Residue replacements at a modelled interface between a nanobody and a DUF6514 family protein

The target, a DUF6514 family protein from Dysosmobacter, had the sequence MEKSLAGIAWCKGNPVHYYLLTEELENELKLYGVSVSYLGETAQTRGLTLSYQGAMRLLDLLRRGTVTPVTACDVVMDWLLDQD

The starting nanobody had the sequence QVQLVESGGGSVQAGGSLRLSCAASGYKLSAAIAGWFRQAPGKEREGVAALSYLAGSTYYADSVKGRFTVSLDNAKNTVYLQMNSLKPEDTALYYCAAYEIVFERDYSGDSKGYWGQGTQVTVSA

The predicted pose of the binder on its target:
Amino acid sequence: MEKSLAGIAWCKGNPVHYYLLTEELENELKLYGVSVSYLGETAQTRGLTLSYQGAMRLLDLLRRGTVTPVTACDVVMDWLLDQD
Amino acid sequence: QVQLVESGGGSVQAGGSLRLSCAASGYKLSAAIAGWFRQAPGKEREGVAALSYLAGSTYYADSVKGRFTVSLDNAKNTVYLQMNSLKPEDTALYYCAAYEIVFERDYSGDSKGYWGQGTQVTVSA
Repeated sequence: MEKSLAGIAWCKGNPVHYYLLTEELENELKLYGVSVSYLGETAQTRGLTLSYQGAMRLLDLLRRGTVTPVTACDVVMDWLLDQD
Repeated sequence: QVQLVESGGGSVQAGGSLRLSCAASGYKLSAAIAGWFRQAPGKEREGVAALSYLAGSTYYADSVKGRFTVSLDNAKNTVYLQMNSLKPEDTALYYCAAYEIVFERDYSGDSKGYWGQGTQVTVSA
């Protein structure tokens, strides 16, 4: 499992970090997820999508909304269920 | 308990087609990344094709793009691999696998995969 910083937002003067999670299964097959950290708390979703671009778009949505760990999993679930 | 059962393997001449099926019980494939892996004699196992139903995403190995199609029938809880234009190089034991989407408050290790027993595909020249 690799974790790479994909974005930062600021909430009440403190940084919220948005990470791409990458998990390599076999050869070039990768699973992507997202992680949100704020003030020592972390919420994340593993095995979310096979699409790098999809994961990065979700991370941008989380960053633009200044989503914090408290609500991150709910926001990701809503995003998944809004897919047709 | 989760079970994955593959079927549809067999022997075919080059240029032919086969459709593999993987029926799942004990877990909904629509809540997972479901896909196909293969292992040829003397080679390491490799990912062939996979999909994430909820996220609407797919993966294909470069060697099978344009020839193989992965799909899921949610009502039957079954993932398929349609293999067209088969080549001798596609000869392998094909496995179905599923990986759960995990929501968590801690970072904790690798995704858990459920695996079938495999079905043999043999493509003769």

Both chains were numbered sequentially, without an antibody numbering scheme. The binder's CDR3 ran along the target strand from Glu41 to Arg46 and reached a helical surface around Cys73, Val76 and Met77. CDR1 and CDR2 covered the target loop from Gly47 to Ser51, while the framework met target Glu26 and Leu29. All structures and binding outcomes were computed rather than measured. Below, replaced residues belong to the binder and their contact partners to the target.

The first variant changed tyrosine 99, phenylalanine 103 and serine 108 to leucine. Tyr99 had rested on Leu25 and Leu31, Phe103 on Thr45, Cys73, Val76 and Met77, and Ser108 had grazed Gln44. Once these replacements were introduced, the predicted interaction weakened greatly, and the starting sequence remained the working design. No reliable pose emerged, although shrinking both aromatic residues may have left hydrophobic surfaces poorly covered.

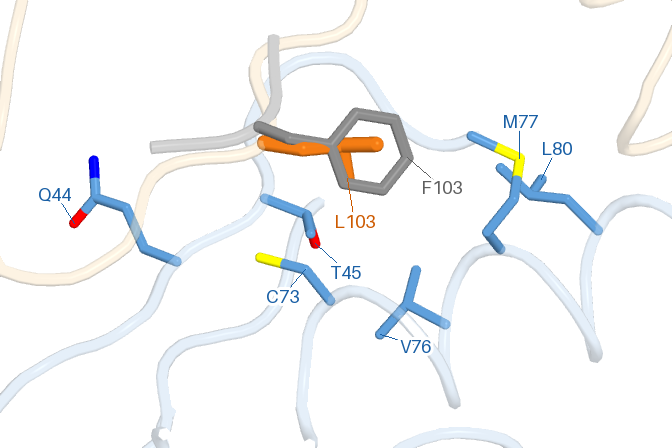
Phenylalanine 103 to leucine near target Cys73, Val76 and Met77, with the old side chain gray, the new one orange and target residues blue. Each close-up shows one of several predicted models, with close polar atoms joined by dashes; the description keeps to bonds found in a majority of the models.

The next variant changed serine 57 to glycine, threonine 58 to serine and tyrosine 107 to tryptophan. Ser57 had hydrogen-bonded to Thr49 and the Leu50 backbone, whereas the others only brushed the target. The variant was predicted to bind about as well and was not adopted. Gly57 lost those bonds and Trp107 found no stable partner, but binder Ser52 now bonded to the Leu50 backbone, perhaps compensating.

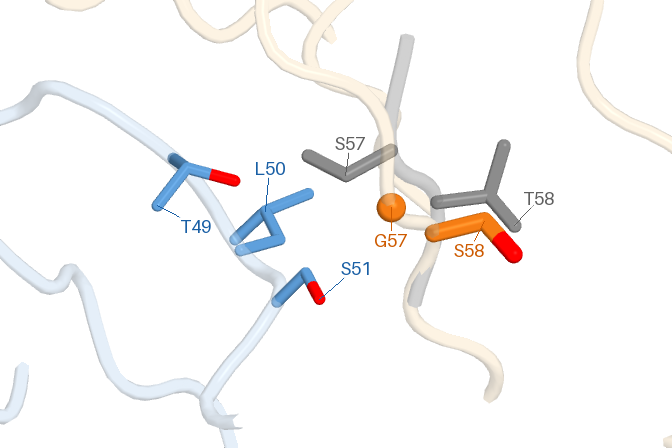
Serine 57 to glycine and threonine 58 to serine, beside target Thr49, Leu50 and Ser51.

Aspartate 106 to glycine was then paired with tyrosine 107 to aspartate, at positions that had only grazed Thr42 and Gln44, respectively. In this model, the pair appeared to leave the binder better at binding, and the variant became the working design. Gly106 formed a backbone hydrogen bond with Thr42, and Asp107 a salt bridge with Lys3. Glycine's flexibility plausibly let the loop pair further along the target strand, though the replacements were not separated.

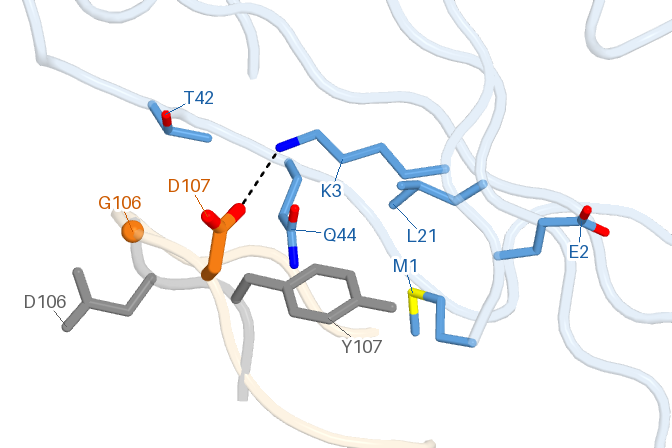
Aspartate 106 to glycine and tyrosine 107 to aspartate, near target Lys3, Thr42 and Gln44.

Another variant changed tyrosine 99 to arginine, serine 108 to tyrosine and glycine 109 to aspartate. Tyr99 had covered Leu25 and Leu31, Ser108 now bonded to Arg46, and Gly109 made little contact. With these replacements, predicted binding was poorer, and none was kept. Arg99 formed a salt bridge with Glu23 and Asp109 with Arg46, but the leucine packing and the serine's bond disappeared. Arg99 also lay near the like-charged Arg46, possibly offsetting the new attractions.

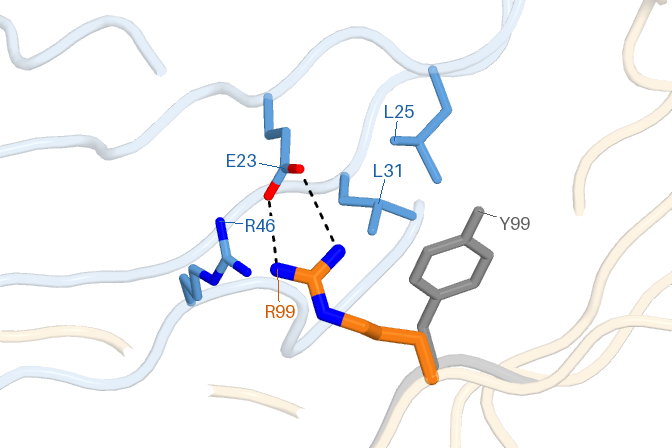
Tyrosine 99 to arginine, among target Glu23, Leu25, Leu31 and Arg46.

Serine 52 to alanine was combined with isoleucine 101 to methionine and phenylalanine 103 to methionine. Ser52 had bonded to the Leu48 backbone, Ile101 had touched Leu48, and Phe103 had occupied the helical patch. The modelled interaction strengthened, and this variant became the working design. Ala52 packed against Leu50, Met103 retained the phenylalanine's partners, and Met101 reached Thr45, Gly47 and Leu80 as well as Leu48. Unbranched, flexible methionine may have filled the space between strand and helix better, although credit belonged to the set.

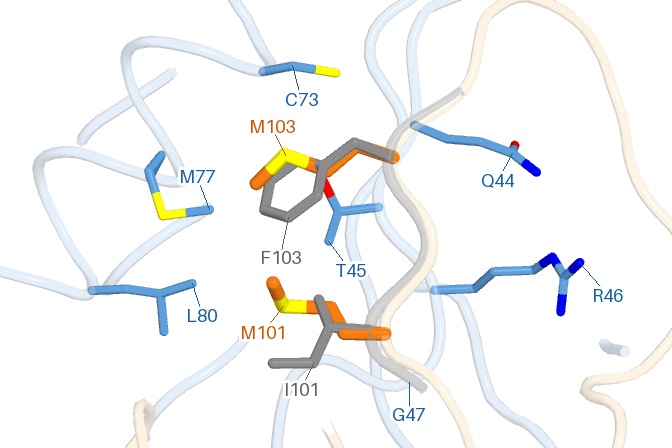
Isoleucine 101 and phenylalanine 103 to methionine, near target Thr45, Gly47, Cys73, Met77 and Leu80.

Next came alanine 50 to tyrosine, alanine 52 to tryptophan, tyrosine 59 to tryptophan and serine 108 to aspartate. The three CDR2 residues had all lain against Leu50, and Ser108 had bonded to Arg46. The variant was predicted to bind far worse and was discarded. No dependable complex was obtained; large rings in place of closely packed alanines may have crowded the target loop.

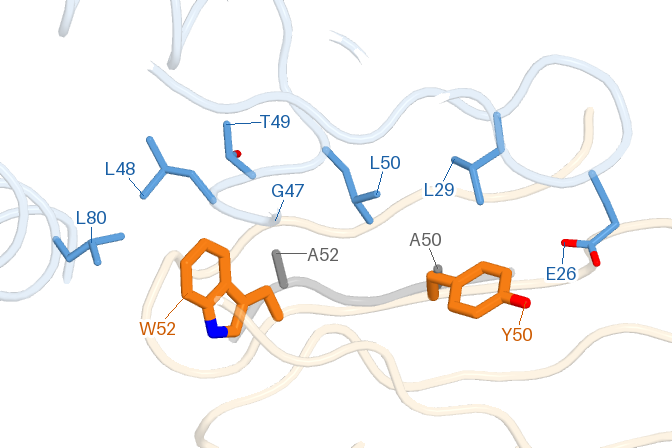
Alanine 50 to tyrosine and alanine 52 to tryptophan, near target Leu29, Thr49 and Leu50.

A further variant changed serine 108 to asparagine, glycine 109 to lysine, aspartate 110 to proline and serine 111 to methionine. Both serines had bonded to Arg46 and Ser111 also to Glu23, while Asp110 sat near the like-charged Glu23 and Gly109 scarcely touched the target. In the model, this left the binder worse at binding, so the working design stood. Met111 packed on Leu31 and Arg46, and the Lys109 backbone bonded to Arg46. These gains apparently did not repay the loss of the serine bonds and of salt bridges from binder Glu104 and Asp107.

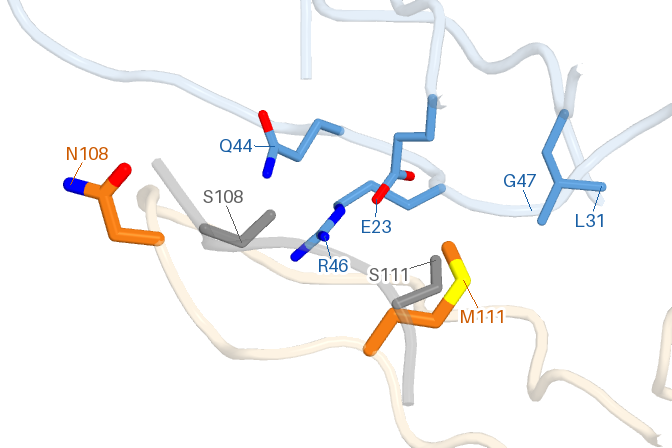
Serine 108 to asparagine and serine 111 to methionine, near target Glu23, Leu31, Gln44 and Arg46.

Glutamate 100 to lysine was tested with lysine 112 to leucine. Glu100 had skimmed Arg46 and Gly47, and Lys112 had no persistent partner. Binding was expected to be comparable, and the pair was set aside. Lys100 remained peripheral, while Leu112 packed on Arg46 as binder Val102 and Glu104 lost side-chain contact with it, suggesting an even exchange.

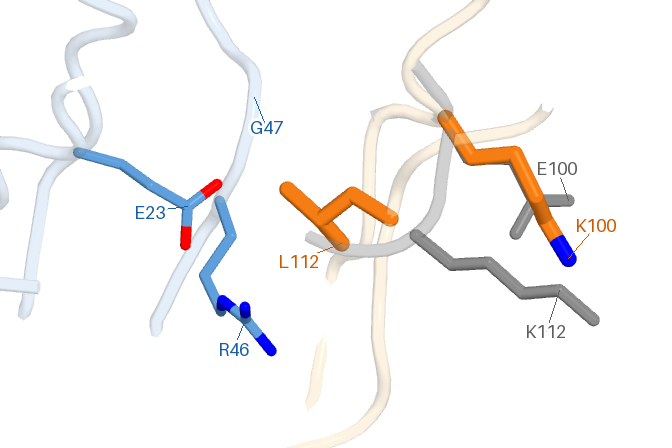
Glutamate 100 to lysine and lysine 112 to leucine, near target Glu23, Arg46 and Gly47.

Tyrosine 59 to lysine and tyrosine 99 to isoleucine removed rings that had lain on Glu28, Leu29 and Leu50, and on Leu25 and Leu31, respectively. Once they were introduced, the computed interaction weakened sharply, and neither was retained. The pose was too uncertain to interpret, but these leucines may have needed broad aromatic cover.

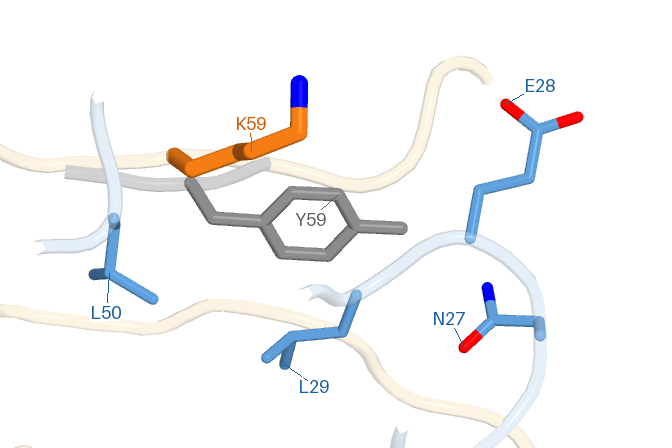
Tyrosine 59 to lysine, superimposed on the earlier design's pose beside target Glu28, Leu29 and Leu50.

Glutamate 100 to lysine and lysine 112 to leucine were then revisited alongside tyrosine 99 to phenylalanine and aspartate 110 to glutamate. Tyr99 had still covered Leu25 and Leu31, and Asp110 had lain near Glu23. This variant was predicted to bind better and became the working design. Phe99 preserved the leucine packing, Leu112 met Arg46, and Glu110 bonded to Arg46 through its backbone, no longer close to Glu23. Since the revisited pair had been neutral alone, the gain probably involved the more hydrophobic ring, relief of charge repulsion, or both.

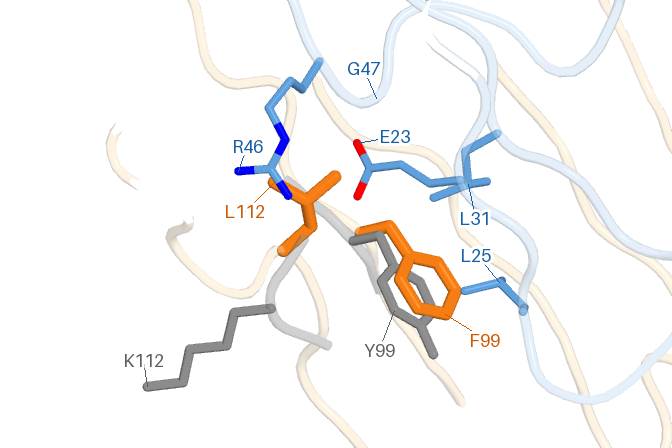
Tyrosine 99 to phenylalanine and lysine 112 to leucine, near target Leu25, Leu31 and Arg46.

The following variant changed serine 57 to threonine, phenylalanine 99 to histidine and leucine 112 to tryptophan. Ser57 had bonded to Thr49 and Leu50, Phe99 had covered Leu25 and Leu31, and Leu112 had touched Arg46. The modelled binder appeared much worse at binding and was rejected. Thr57 kept the hydrogen bonds, but His99 lost Leu25 and Trp112 made no lasting contact. A smaller, more polar ring probably suited the leucines less well.

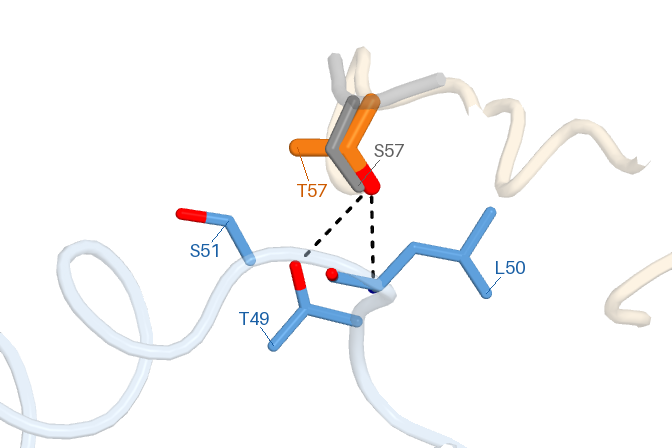
Serine 57 to threonine, beside target Thr49, Leu50 and Ser51.

Alanine 55 to valine was paired with glutamate 104 to arginine. Ala55 had touched Thr49, and Glu104 had engaged Gln44 through both backbone and side chain. Predicted binding was poorer, leaving the working design unchanged. Val55 additionally reached Trp79, but Arg104 kept only the backbone bond. Losing the side-chain hold on Gln44, and placing a positive charge near target Arg46, may have outweighed the added packing.

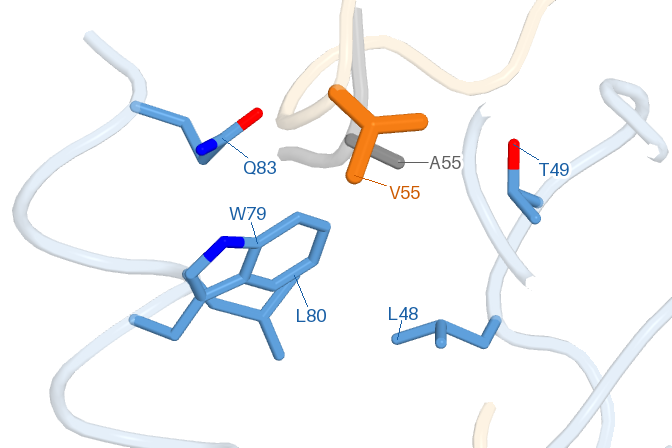
Alanine 55 to valine, near target Thr49, Trp79 and Leu80.

Another combination comprised leucine 54 to asparagine, arginine 105 to leucine and aspartate 107 to glutamine. Leu54 had packed on Leu80, Arg105 had paired with Glu41 while lying on Ala43 and Pro69, and Asp107 had bonded to Gln44. The predicted interaction weakened greatly, and the variant was dropped. Asn54 barely reached Leu80, Leu105 retained only Ala43, and Gln107 packed on Thr42 and Gln44 without that bond. The cost could have been hydrophobic, electrostatic or both.

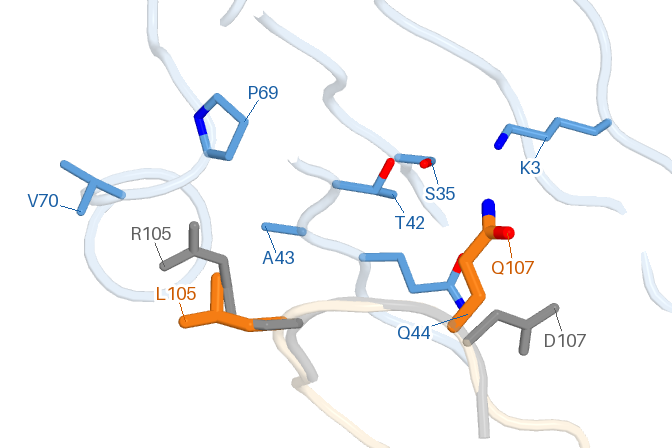
Arginine 105 to leucine and aspartate 107 to glutamine, near target Thr42, Ala43, Gln44 and Pro69.

Glycine 56 to arginine was introduced with lysine 100 to glutamate, valine 102 to threonine and methionine 103 to phenylalanine. Positions 56 and 100 had made little or no contact, Val102 had paired with the Arg46 backbone, and Met103 had filled the helical patch. The variant was predicted to bind far worse and was not kept. Arg56 gained a salt bridge with Asp84, and the other replacements preserved their contacts. Binder Met101 lost Thr45 and some framework packing disappeared, but the contacts did not readily explain so large a decline.

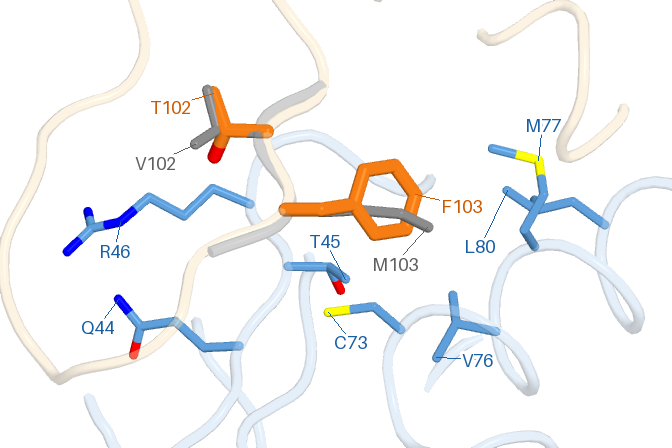
Valine 102 to threonine and methionine 103 to phenylalanine, near target Thr45, Arg46, Cys73 and Met77.

Serine 57 to threonine was also combined with arginine 105 to asparagine and serine 108 to arginine. Ser57 had bonded to Thr49 and Leu50, Arg105 had paired with Glu41, and Ser108 by now only grazed Arg46. The model indicated a worse binder, so the working design stayed. Thr57 again kept its bonds, Arg108 found no steady partner, and Asn105 hardly reached the target. Loss of the long, charged side chain at 105 was a likely contributor.

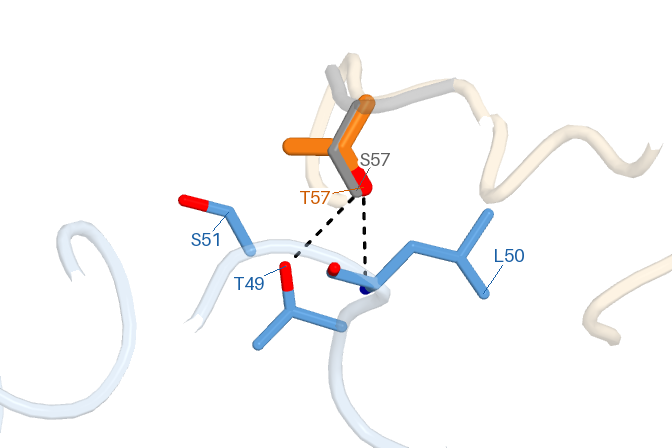
Serine 57 to threonine, with target Thr49, Leu50 and Ser51.

Phenylalanine 99 to histidine and methionine 101 to leucine were tested with valine 102 to threonine and methionine 103 to phenylalanine. The original residues had spanned Leu25 and Leu31, the strand around Arg46, and the helical patch. Binding was expected to be much poorer, and the variant was rejected. His99 bonded to Glu23 but lost Leu25, Leu101 touched only Leu48, and Thr102 and Phe103 preserved the existing contacts. Reduced hydrophobic coverage at 99 and 101 offered a plausible explanation.

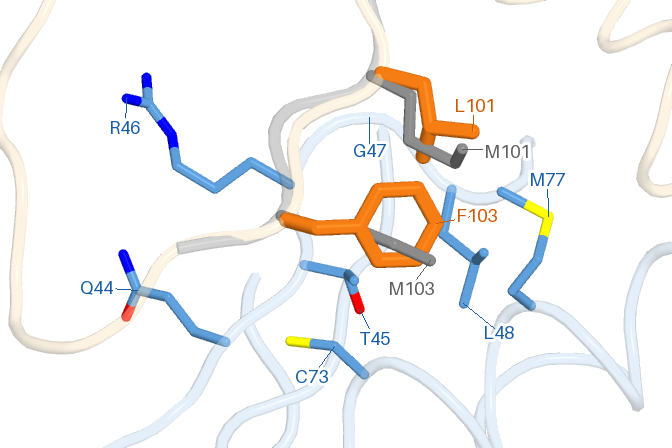
Methionine 101 to leucine and methionine 103 to phenylalanine, near target Thr45, Leu48, Cys73 and Met77.

The best design overall carried Ala52, Phe99, Lys100, Met101, Met103, Gly106, Asp107, Glu110 and Leu112. It had a confidently modelled interface and was predicted to bind far better than the starting nanobody. Its sequence was QVQLVESGGGSVQAGGSLRLSCAASGYKLSAAIAGWFRQAPGKEREGVAALAYLAGSTYYADSVKGRFTVSLDNAKNTVYLQMNSLKPEDTALYYCAAFKMVMERGDSGESLGYWGQGTQVTVSA

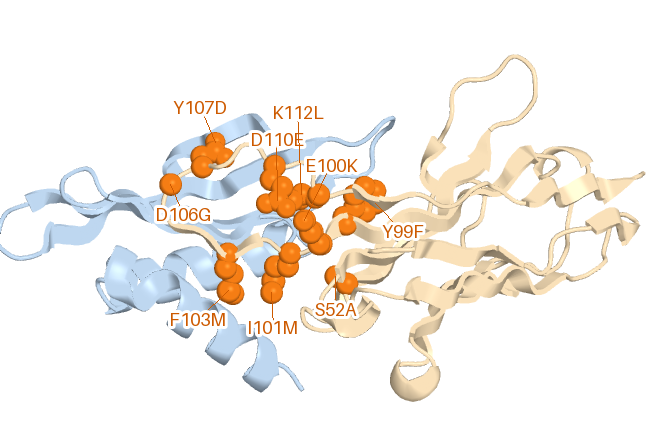
The final complex, with the target pale blue, the binder pale orange and side chains differing from the start as orange spheres.

Although no replacement was tested alone, the predictions favored a CDR3 that paired with the target strand through the backbones of binder Val102, Glu104 and Gly106. Around it, they favored phenylalanine at 99 over target Leu25 and Leu31, and flexible methionines at 101 and 103 between the strand and helix. Binder Arg105 suited target Glu41, and acidic residues at 104 and 107 suited target Gln44. In CDR2, the preferred arrangement placed small residues at 50 and 52 against target Leu50, leucine at 54 against Leu80, and tyrosine at 59 against Leu29. The predictions disfavored combinations that put bulky rings at 50 and 52, polar or aliphatic residues at 99, or shorter neutral residues at 105, and new salt bridges did not rescue variants that gave up hydrophobic packing.